# Interface edits in a minibinder against a DUF433 protein

An arginine in a loop just beyond a helix marked one end of the site on the target, a DUF433 domain-containing protein from Burkholderiales. Four side chains of the 76-residue starting minibinder gathered around it.

Target sequence: MSQRHSLVGTGLYRIPRAAQLVGADVRSVRRWLKGYSRQTASGTSVTQPLWLLQYSDDEEIGGDYVLGFKDLMELRMVTQLIRQGVSLQAVRATIEVARKDLGPYPLQSKRFLTDGKRIFMDMVGVSAQDRKLVDVRRRQYVFDRIIRPALKDQIDFDGNGQPLRWFPLPRKRLIVIDPCRQFGHPIIERTGVPTITVQQSYVAEKGALDFVSRLWRATPQEVMAAVEFEQRVAA

Starting binder sequence: MSKLEKAFKKYLKDAKEAIDDPKKFFKATVDFMRKINNIYDNDDLSEEEKELFRELRDAAITIQSEHQAIMELKKD

A model of the two together, with the target as the first chain:
Amino acid sequence: MSQRHSLVGTGLYRIPRAAQLVGADVRSVRRWLKGYSRQTASGTSVTQPLWLLQYSDDEEIGGDYVLGFKDLMELRMVTQLIRQGVSLQAVRATIEVARKDLGPYPLQSKRFLTDGKRIFMDMVGVSAQDRKLVDVRRRQYVFDRIIRPALKDQIDFDGNGQPLRWFPLPRKRLIVIDPCRQFGHPIIERTGVPTITVQQSYVAEKGALDFVSRLWRATPQEVMAAVEFEQRVAA
Amino acid sequence: MSKLEKAFKKYLKDAKEAIDDPKKFFKATVDFMRKINNIYDNDDLSEEEKELFRELRDAAITIQSEHQAIMELKKD
Repeated sequence: MSQRHSLVGTGLYRIPRAAQLVGADVRSVRRWLKGYSRQTASGTSVTQPLWLLQYSDDEEIGGDYVLGFKDLMELRMVTQLIRQGVSLQAVRATIEVARKDLGPYPLQSKRFLTDGKRIFMDMVGVSAQDRKLVDVRRRQYVFDRIIRPALKDQIDFDGNGQPLRWFPLPRKRLIVIDPCRQFGHPIIERTGVPTITVQQSYVAEKGALDFVSRLWRATPQEVMAAVEFEQRVAA
Repeated sequence: MSKLEKAFKKYLKDAKEAIDDPKKFFKATVDFMRKINNIYDNDDLSEEEKELFRELRDAAITIQSEHQAIMELKKD
């Protein structure tokens, strides 16, 4: 029997939009989440997906192109690690080992800050591809300066340590990504208006901030936060 | 039927007619929002009517988001 997902509570993101939101290259995201084949000197190499997408078992929505919120949050953490020079091999190893204790999306878990730190340090420390990160101090730097803030400062967690919602602006809660609200689209937290909707009206009204603010009954600060957010993720 | 309810019924009709045209659908949503904001700002509404305003506003925002999500799935 096929399994169906409620768009409310799961979230809905196509890969190009997900890549924008987390700051990743679309081509890389497709490779990480769908796998790929590559011709090498010794023959064809097959790289498996890093994990099974939330919609992969949904006959109506399911497919290689659609992510849920849990996929988005895990992708966010993978993106941060890759940007810091952690190899895909080390990321894969960390996910595979951590999954046993932290569940299918271990990097986004609050428990990763405690139970996952040793796993991260070990998997990166023994990876032949992460030679610059063999140094314990450099690995600790990545964990303390990248992983910890990404989880601690921007995420509300449930009682089991799983993300409920993400506040993508540093130290600001004006914009939220919450799978239970507006299908997980970025919204102005107070009003529920999607940031892309605000941006569309802002462009259509040729930057008439007062008009857009009144249209959505949002403060000028909230409107500009939404517009700047959309401009930044599109860059 | 109140002015707010009449505006919402017109919105539903306009949105349905624009179901396959995201630009027209969005315009219908904006036109509706402008209309009910004008009613809210310029008429003396009861507390019950103010609550209706909030419900219809939230419904329209949700309808817009659902349509956007559906249209994104069709793009594949």

Binder helix 2 ran past this arginine, R217, and the target's hydrophobic L215 and W216, while helix 3 reached target Q182, F183, L12 and R14. All structures and binding outcomes were computed, and none was measured. Each variant was made from, and compared with, the best design so far, called the working design.

## D41Y+D76V

The D41Y+D76V variant was predicted to bind far less tightly than the starting design. Binder D41 had formed salt bridges with target R214 and R217, whereas tyrosine made only a hydrogen bond to R217. Position 76 stayed marginal, suggesting that tyrosine fitted poorly, although the edits were not separated.

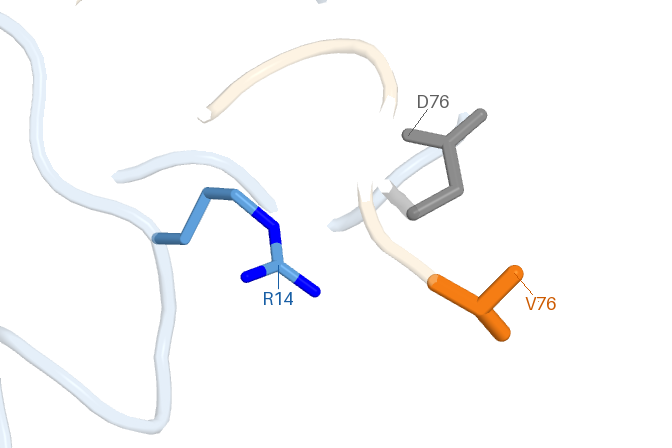
D76V beside target R14, with the old side chain gray, the new one orange and the target residue blue. Each close-up shows one of several predicted models, with close polar atoms joined by dashes; a bond that most other predictions lack is treated as absent in the text.

## F26W+N37S

Applied to the working design, F26W+N37S strongly disfavored modelled binding. Binder F26 had rested against target T197, Q200 and S201, and N37 had hydrogen-bonded to R217 and the backbone of R214 and L215. The variant could not be placed reliably, leaving its contacts unknown.

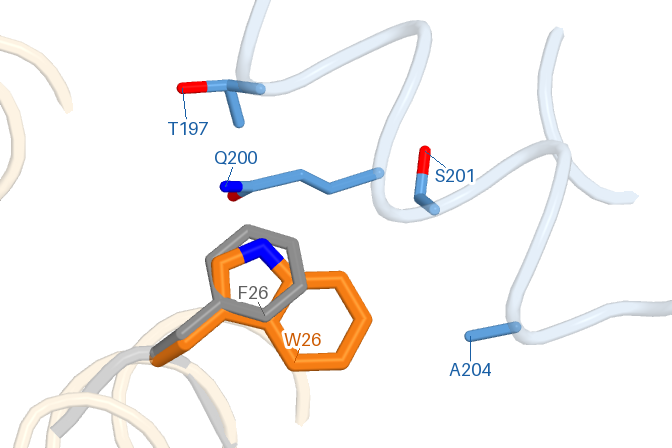
F26W with target T197, Q200, S201 and A204.

## Y40E+T62S

Y40E+T62S was expected to improve binding. On helix 2, glutamate replaced tyrosine's packing against target R217 with a salt bridge. On helix 3, serine hydrogen-bonded to target Q182, which threonine had only grazed. Either polar contact could have helped, and both edits were carried forward.

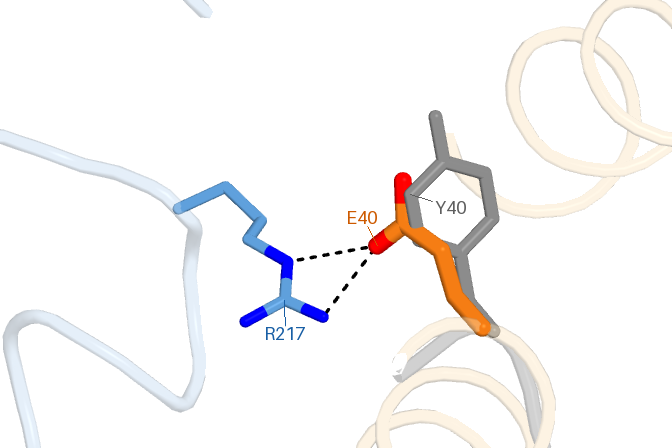
Y40E beside target R217.

## E40A+Q68H+E72D

The E40A+Q68H+E72D variant was predicted to bind less tightly than the working design. Alanine gave up the salt bridge to target R217, a plausible cost. Binder H68 lay against target I196 where glutamine had met H185, and position 72 remained at the fringe of target R14.

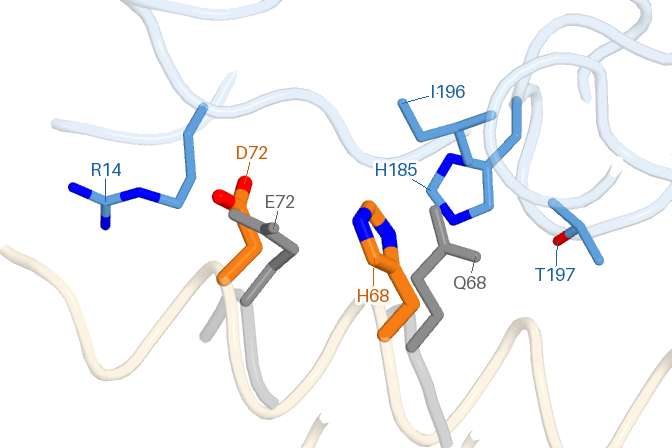
Q68H+E72D with target R14, H185, I196 and T197.

## R57D+S62K

R57D+S62K heavily disfavored computed binding. Binder R57 had skimmed target R217, and S62 had hydrogen-bonded to target Q182. Both edits altered charge on helix 3, but no dependable bound arrangement emerged to explain the loss.

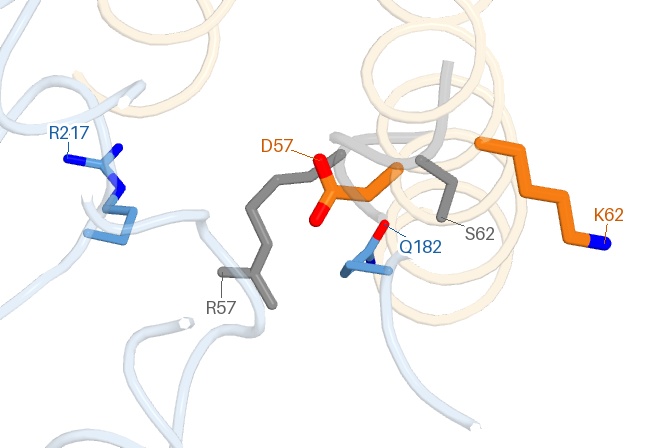
R57D+S62K laid onto the earlier design's pose, with target Q182 and R217.

## A69L

A69L was expected to strengthen binding. Alanine on helix 3 had reached only target F183, while leucine touched both F183 and L12. The larger nonpolar side chain probably filled the space between these loop residues better. The edit joined the working design.

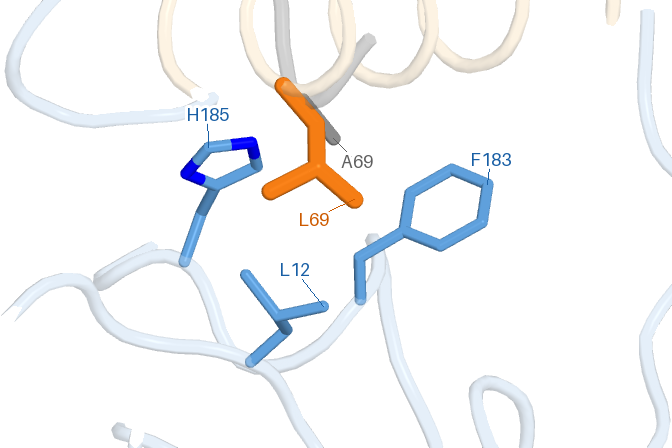
A69L with target L12, F183 and H185.

## M33V+R57T+E66D

The M33V+R57T+E66D variant was predicted to bind much more weakly. Threonine lost the hydrogen bond from binder R57 to the target W216 backbone, perhaps for lack of reach. Binder V33 met target L215 and W216, and D66 still met F183, but binder S62 and S65 lost contacts around target Q182. No single edit could be blamed.

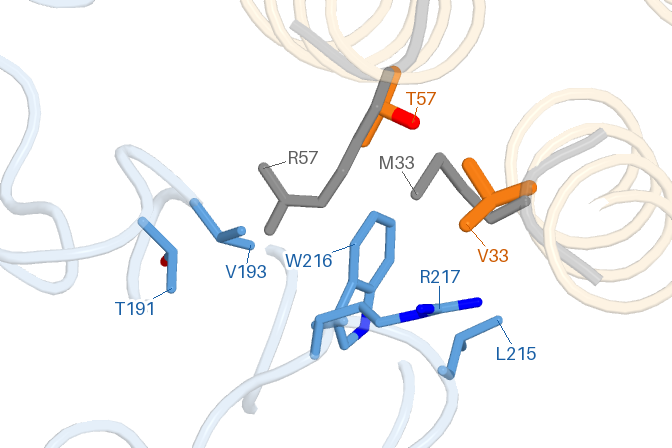
M33V+R57T with target T191, V193, L215, W216 and R217.

## L69I

On its own, L69I strongly disfavored modelled binding. Isoleucine retained target L12 and F183 and added H185, while binder S65 stopped packing against target Q182. Branching nearer the backbone may have disturbed the fit, but the contacts hardly explained so large a drop.

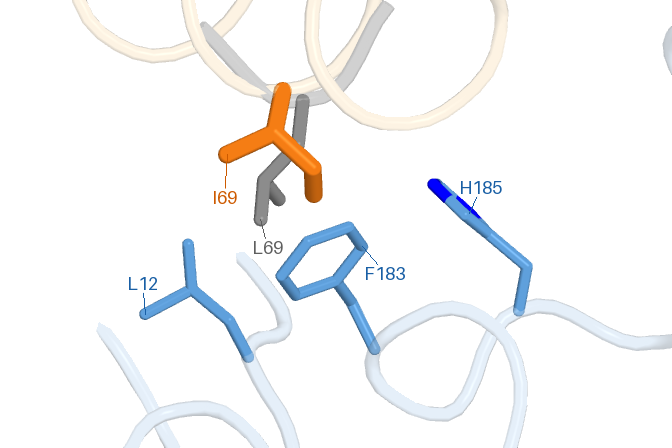
L69I with target L12, F183 and H185.

## F26L+S62T+Q68T

F26L+S62T+Q68T was expected to improve binding. Binder L26 kept target Q200 but released S201. The restored T62 preserved the hydrogen bond to target Q182 and, with its extra methyl group, also met F183. Binder T68 settled against target H185, which glutamine had merely brushed. Closer packing along helix 3 was a possible cause, and all three edits were retained together.

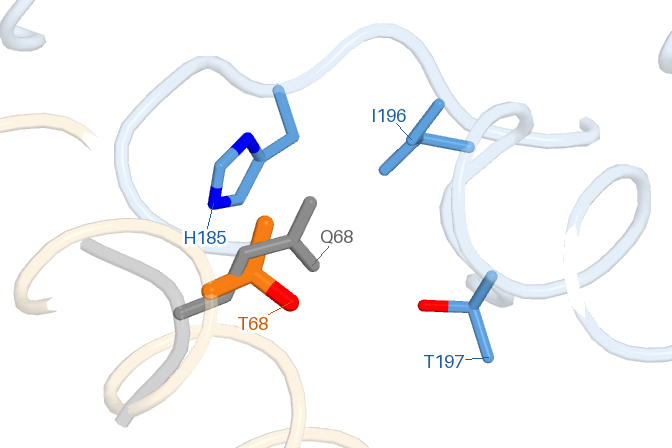
Q68T with target H185, I196 and T197.

## R34W+L73Y+D76A

The R34W+L73Y+D76A variant was predicted to bind less tightly. Binder W34 extended from target F211 onto R214 and L215, but binder N37 lost its bond to the R214 backbone. Binder Y73 left target L12 and R14 for D64 and V66, and alanine removed the D76 salt bridge to R14. The new contacts apparently did not repay these losses.

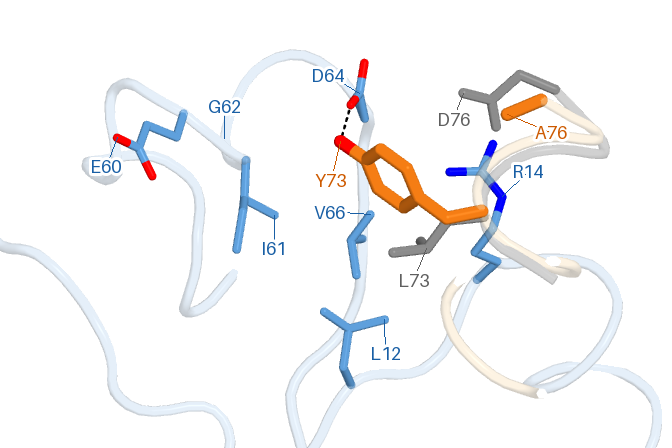
L73Y+D76A with target L12, R14, D64 and V66.

## L26F+L69D+E72D

Applied to the working design, L26F+L69D+E72D sharply disfavored computed binding. Binder D69 exchanged packing against target L12 and F183 for a hydrogen bond to H185, and a charge probably suited this hydrophobic patch poorly. The shorter D72 also lost its salt bridge to target R14, while F26 regained target S201.

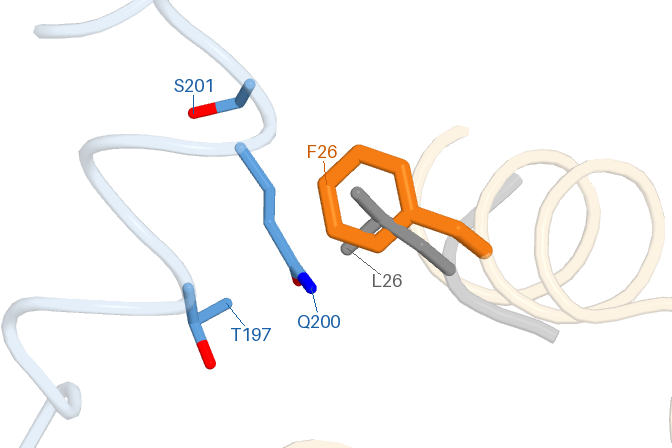
L26F with target T197, Q200 and S201.

## D44N+F53Y+T68H

D44N+F53Y+T68H was expected to leave binding about unchanged. Binder Y53 gained a hydrogen bond to target R217 as N37 lost one, and H68 added target I196 as T62 and E72 shed packing contacts. Loop position 44 stayed off the interface. Gains and losses may have cancelled, and the edits were not kept.

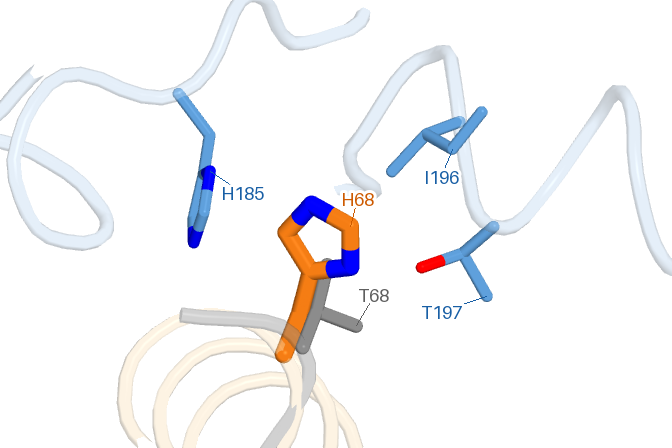
T68H with target H185, I196 and T197.

## E72W

Taken alone, E72W gave a variant predicted to bind about as tightly as the working design. Glutamate's salt bridge to target R14 gave way to tryptophan packing against target R17, H185 and I196. The broad ring seemed to compensate for the lost charge pair, but the working design kept E72.

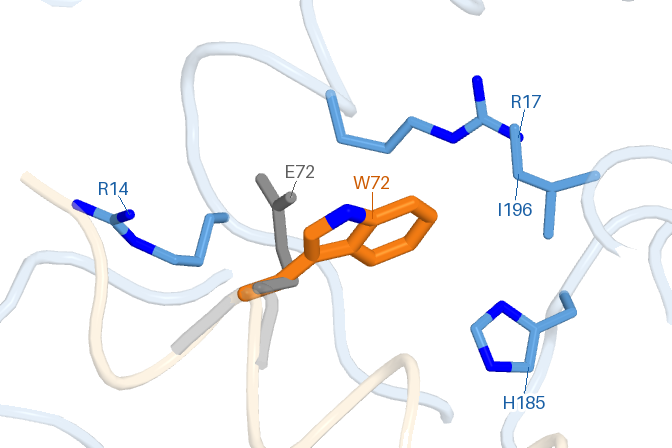
E72W with target R14, R17, H185 and I196.

## E66V

E66V disfavored modelled binding. Both side chains contacted target F183, but with valine, binder S65 no longer packed against F183, nor E72 against target R14. The short, branched residue may have shifted how helix 3 sat.

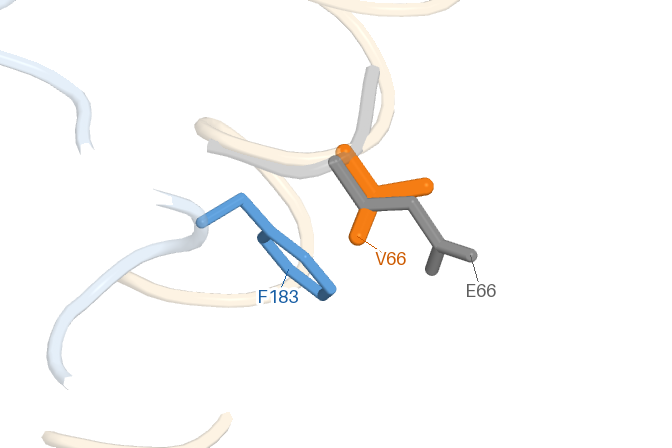
E66V beside target F183.

## N37Q+D41Y

N37Q+D41Y was expected to weaken binding greatly. Binder Q37 preserved the backbone hydrogen bonds to target R214 and L215 but lost asparagine's hold on R217. Binder Y41 made no stable contact in place of the aspartate's salt bridge. Withdrawing two partners from R217 may have contributed.

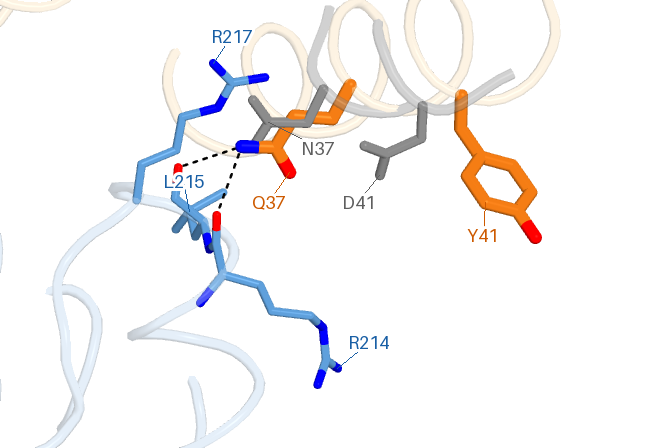
N37Q+D41Y with target R214, L215 and R217.

## D41L+E66D+L69M

The D41L+E66D+L69M variant was predicted to bind far less tightly. Binder L41 abandoned the salt bridge to target R217. Binder D66 and M69 kept their partners, with methionine adding target H185, yet binder N37, T62 and S65 each lost packing. The cost may have been spread over both helices.

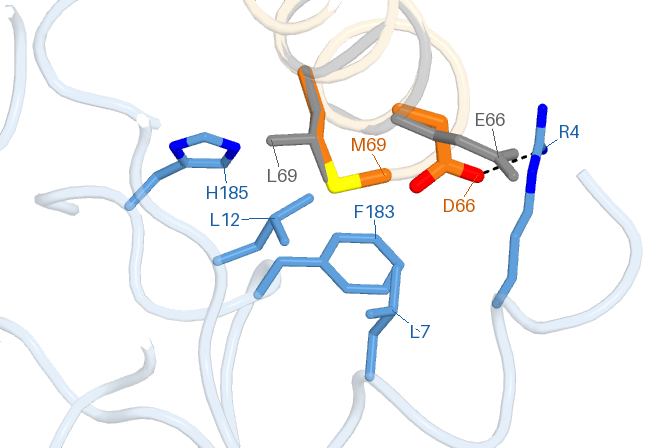
E66D+L69M with target R4, L7, L12, F183 and H185.

## L69F

Applied alone, L69F disfavored computed binding. The ring met target L12 and H185 but lost F183, as did binder T62. Phenylalanine was presumably the less suitable shape for the space that leucine occupied.

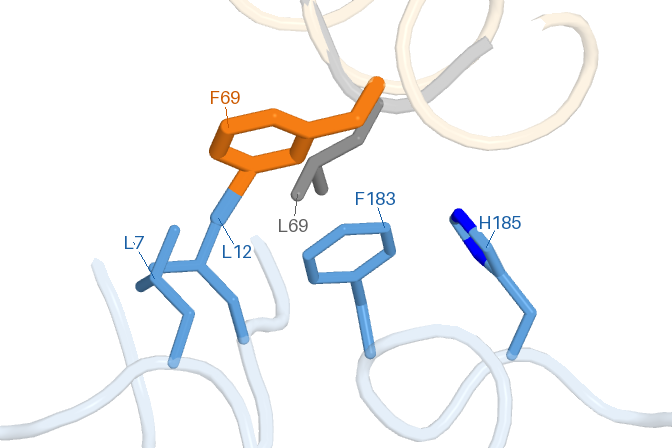
L69F with target L7, L12, F183 and H185.

## V30I+D41K+F53L

V30I+D41K+F53L was expected to leave binding much as it was. Binder K41 lost the salt bridge to target R217, N37 disengaged from R217, and R57 lost its bond to the target W216 backbone. Position 53 remained out of contact. New packing of binder I30 against target S201, and T29 against W216, may have compensated, though the contacts did not fully explain this tolerance. The edits were not adopted.

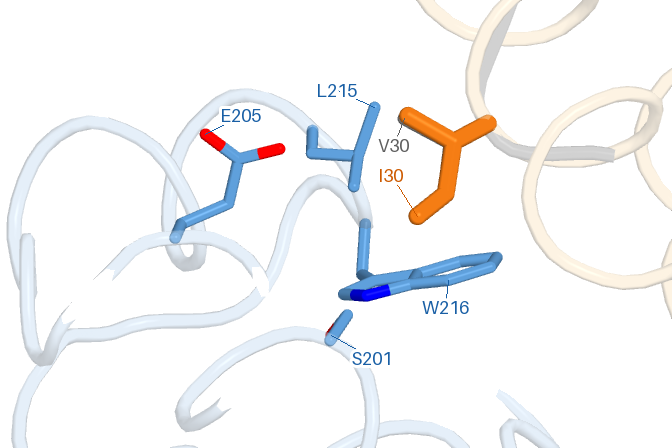
V30I with target S201, E205, L215 and W216.

## F26L+Y40E+Q68T+A69L

The best design overall carried these four net edits, with position 62 back at threonine. It was predicted to bind far better than the start, through a confidently modelled interface.

Final binder sequence: MSKLEKAFKKYLKDAKEAIDDPKKFLKATVDFMRKINNIEDNDDLSEEEKELFRELRDAAITIQSEHTLIMELKKD

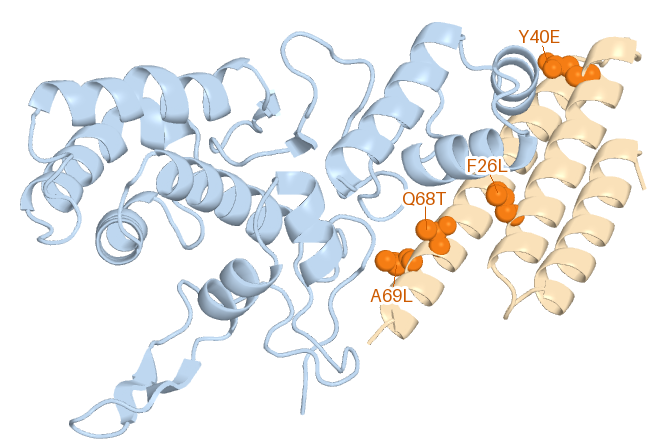
The final complex, with the target pale blue, the binder pale orange and side chains differing from the start as orange spheres.

On binder helix 2, the predictions favored N37 bonded to the target backbone, acidic E40 and D41 beside target R217, and nonpolar residues at 30 and 33 over target L215 and W216. On helix 3, they favored R57 reaching the target backbone, small hydroxyl side chains at 62, 65 and 68 along target Q182, F183 and H185, and glutamate at 66. Many of these preferences rested on combined edits or contacts alone. The clearest was for leucine at 69, against target L12 and F183, while position 72 accepted either glutamate or tryptophan.

The predictions argued against alanine, isoleucine or phenylalanine at binder position 69 and valine at 66. Combinations that replaced N37 or R57, put aspartate or methionine at 69, or put tyrosine or leucine at 41 fared much worse, although one with lysine at 41 was tolerated.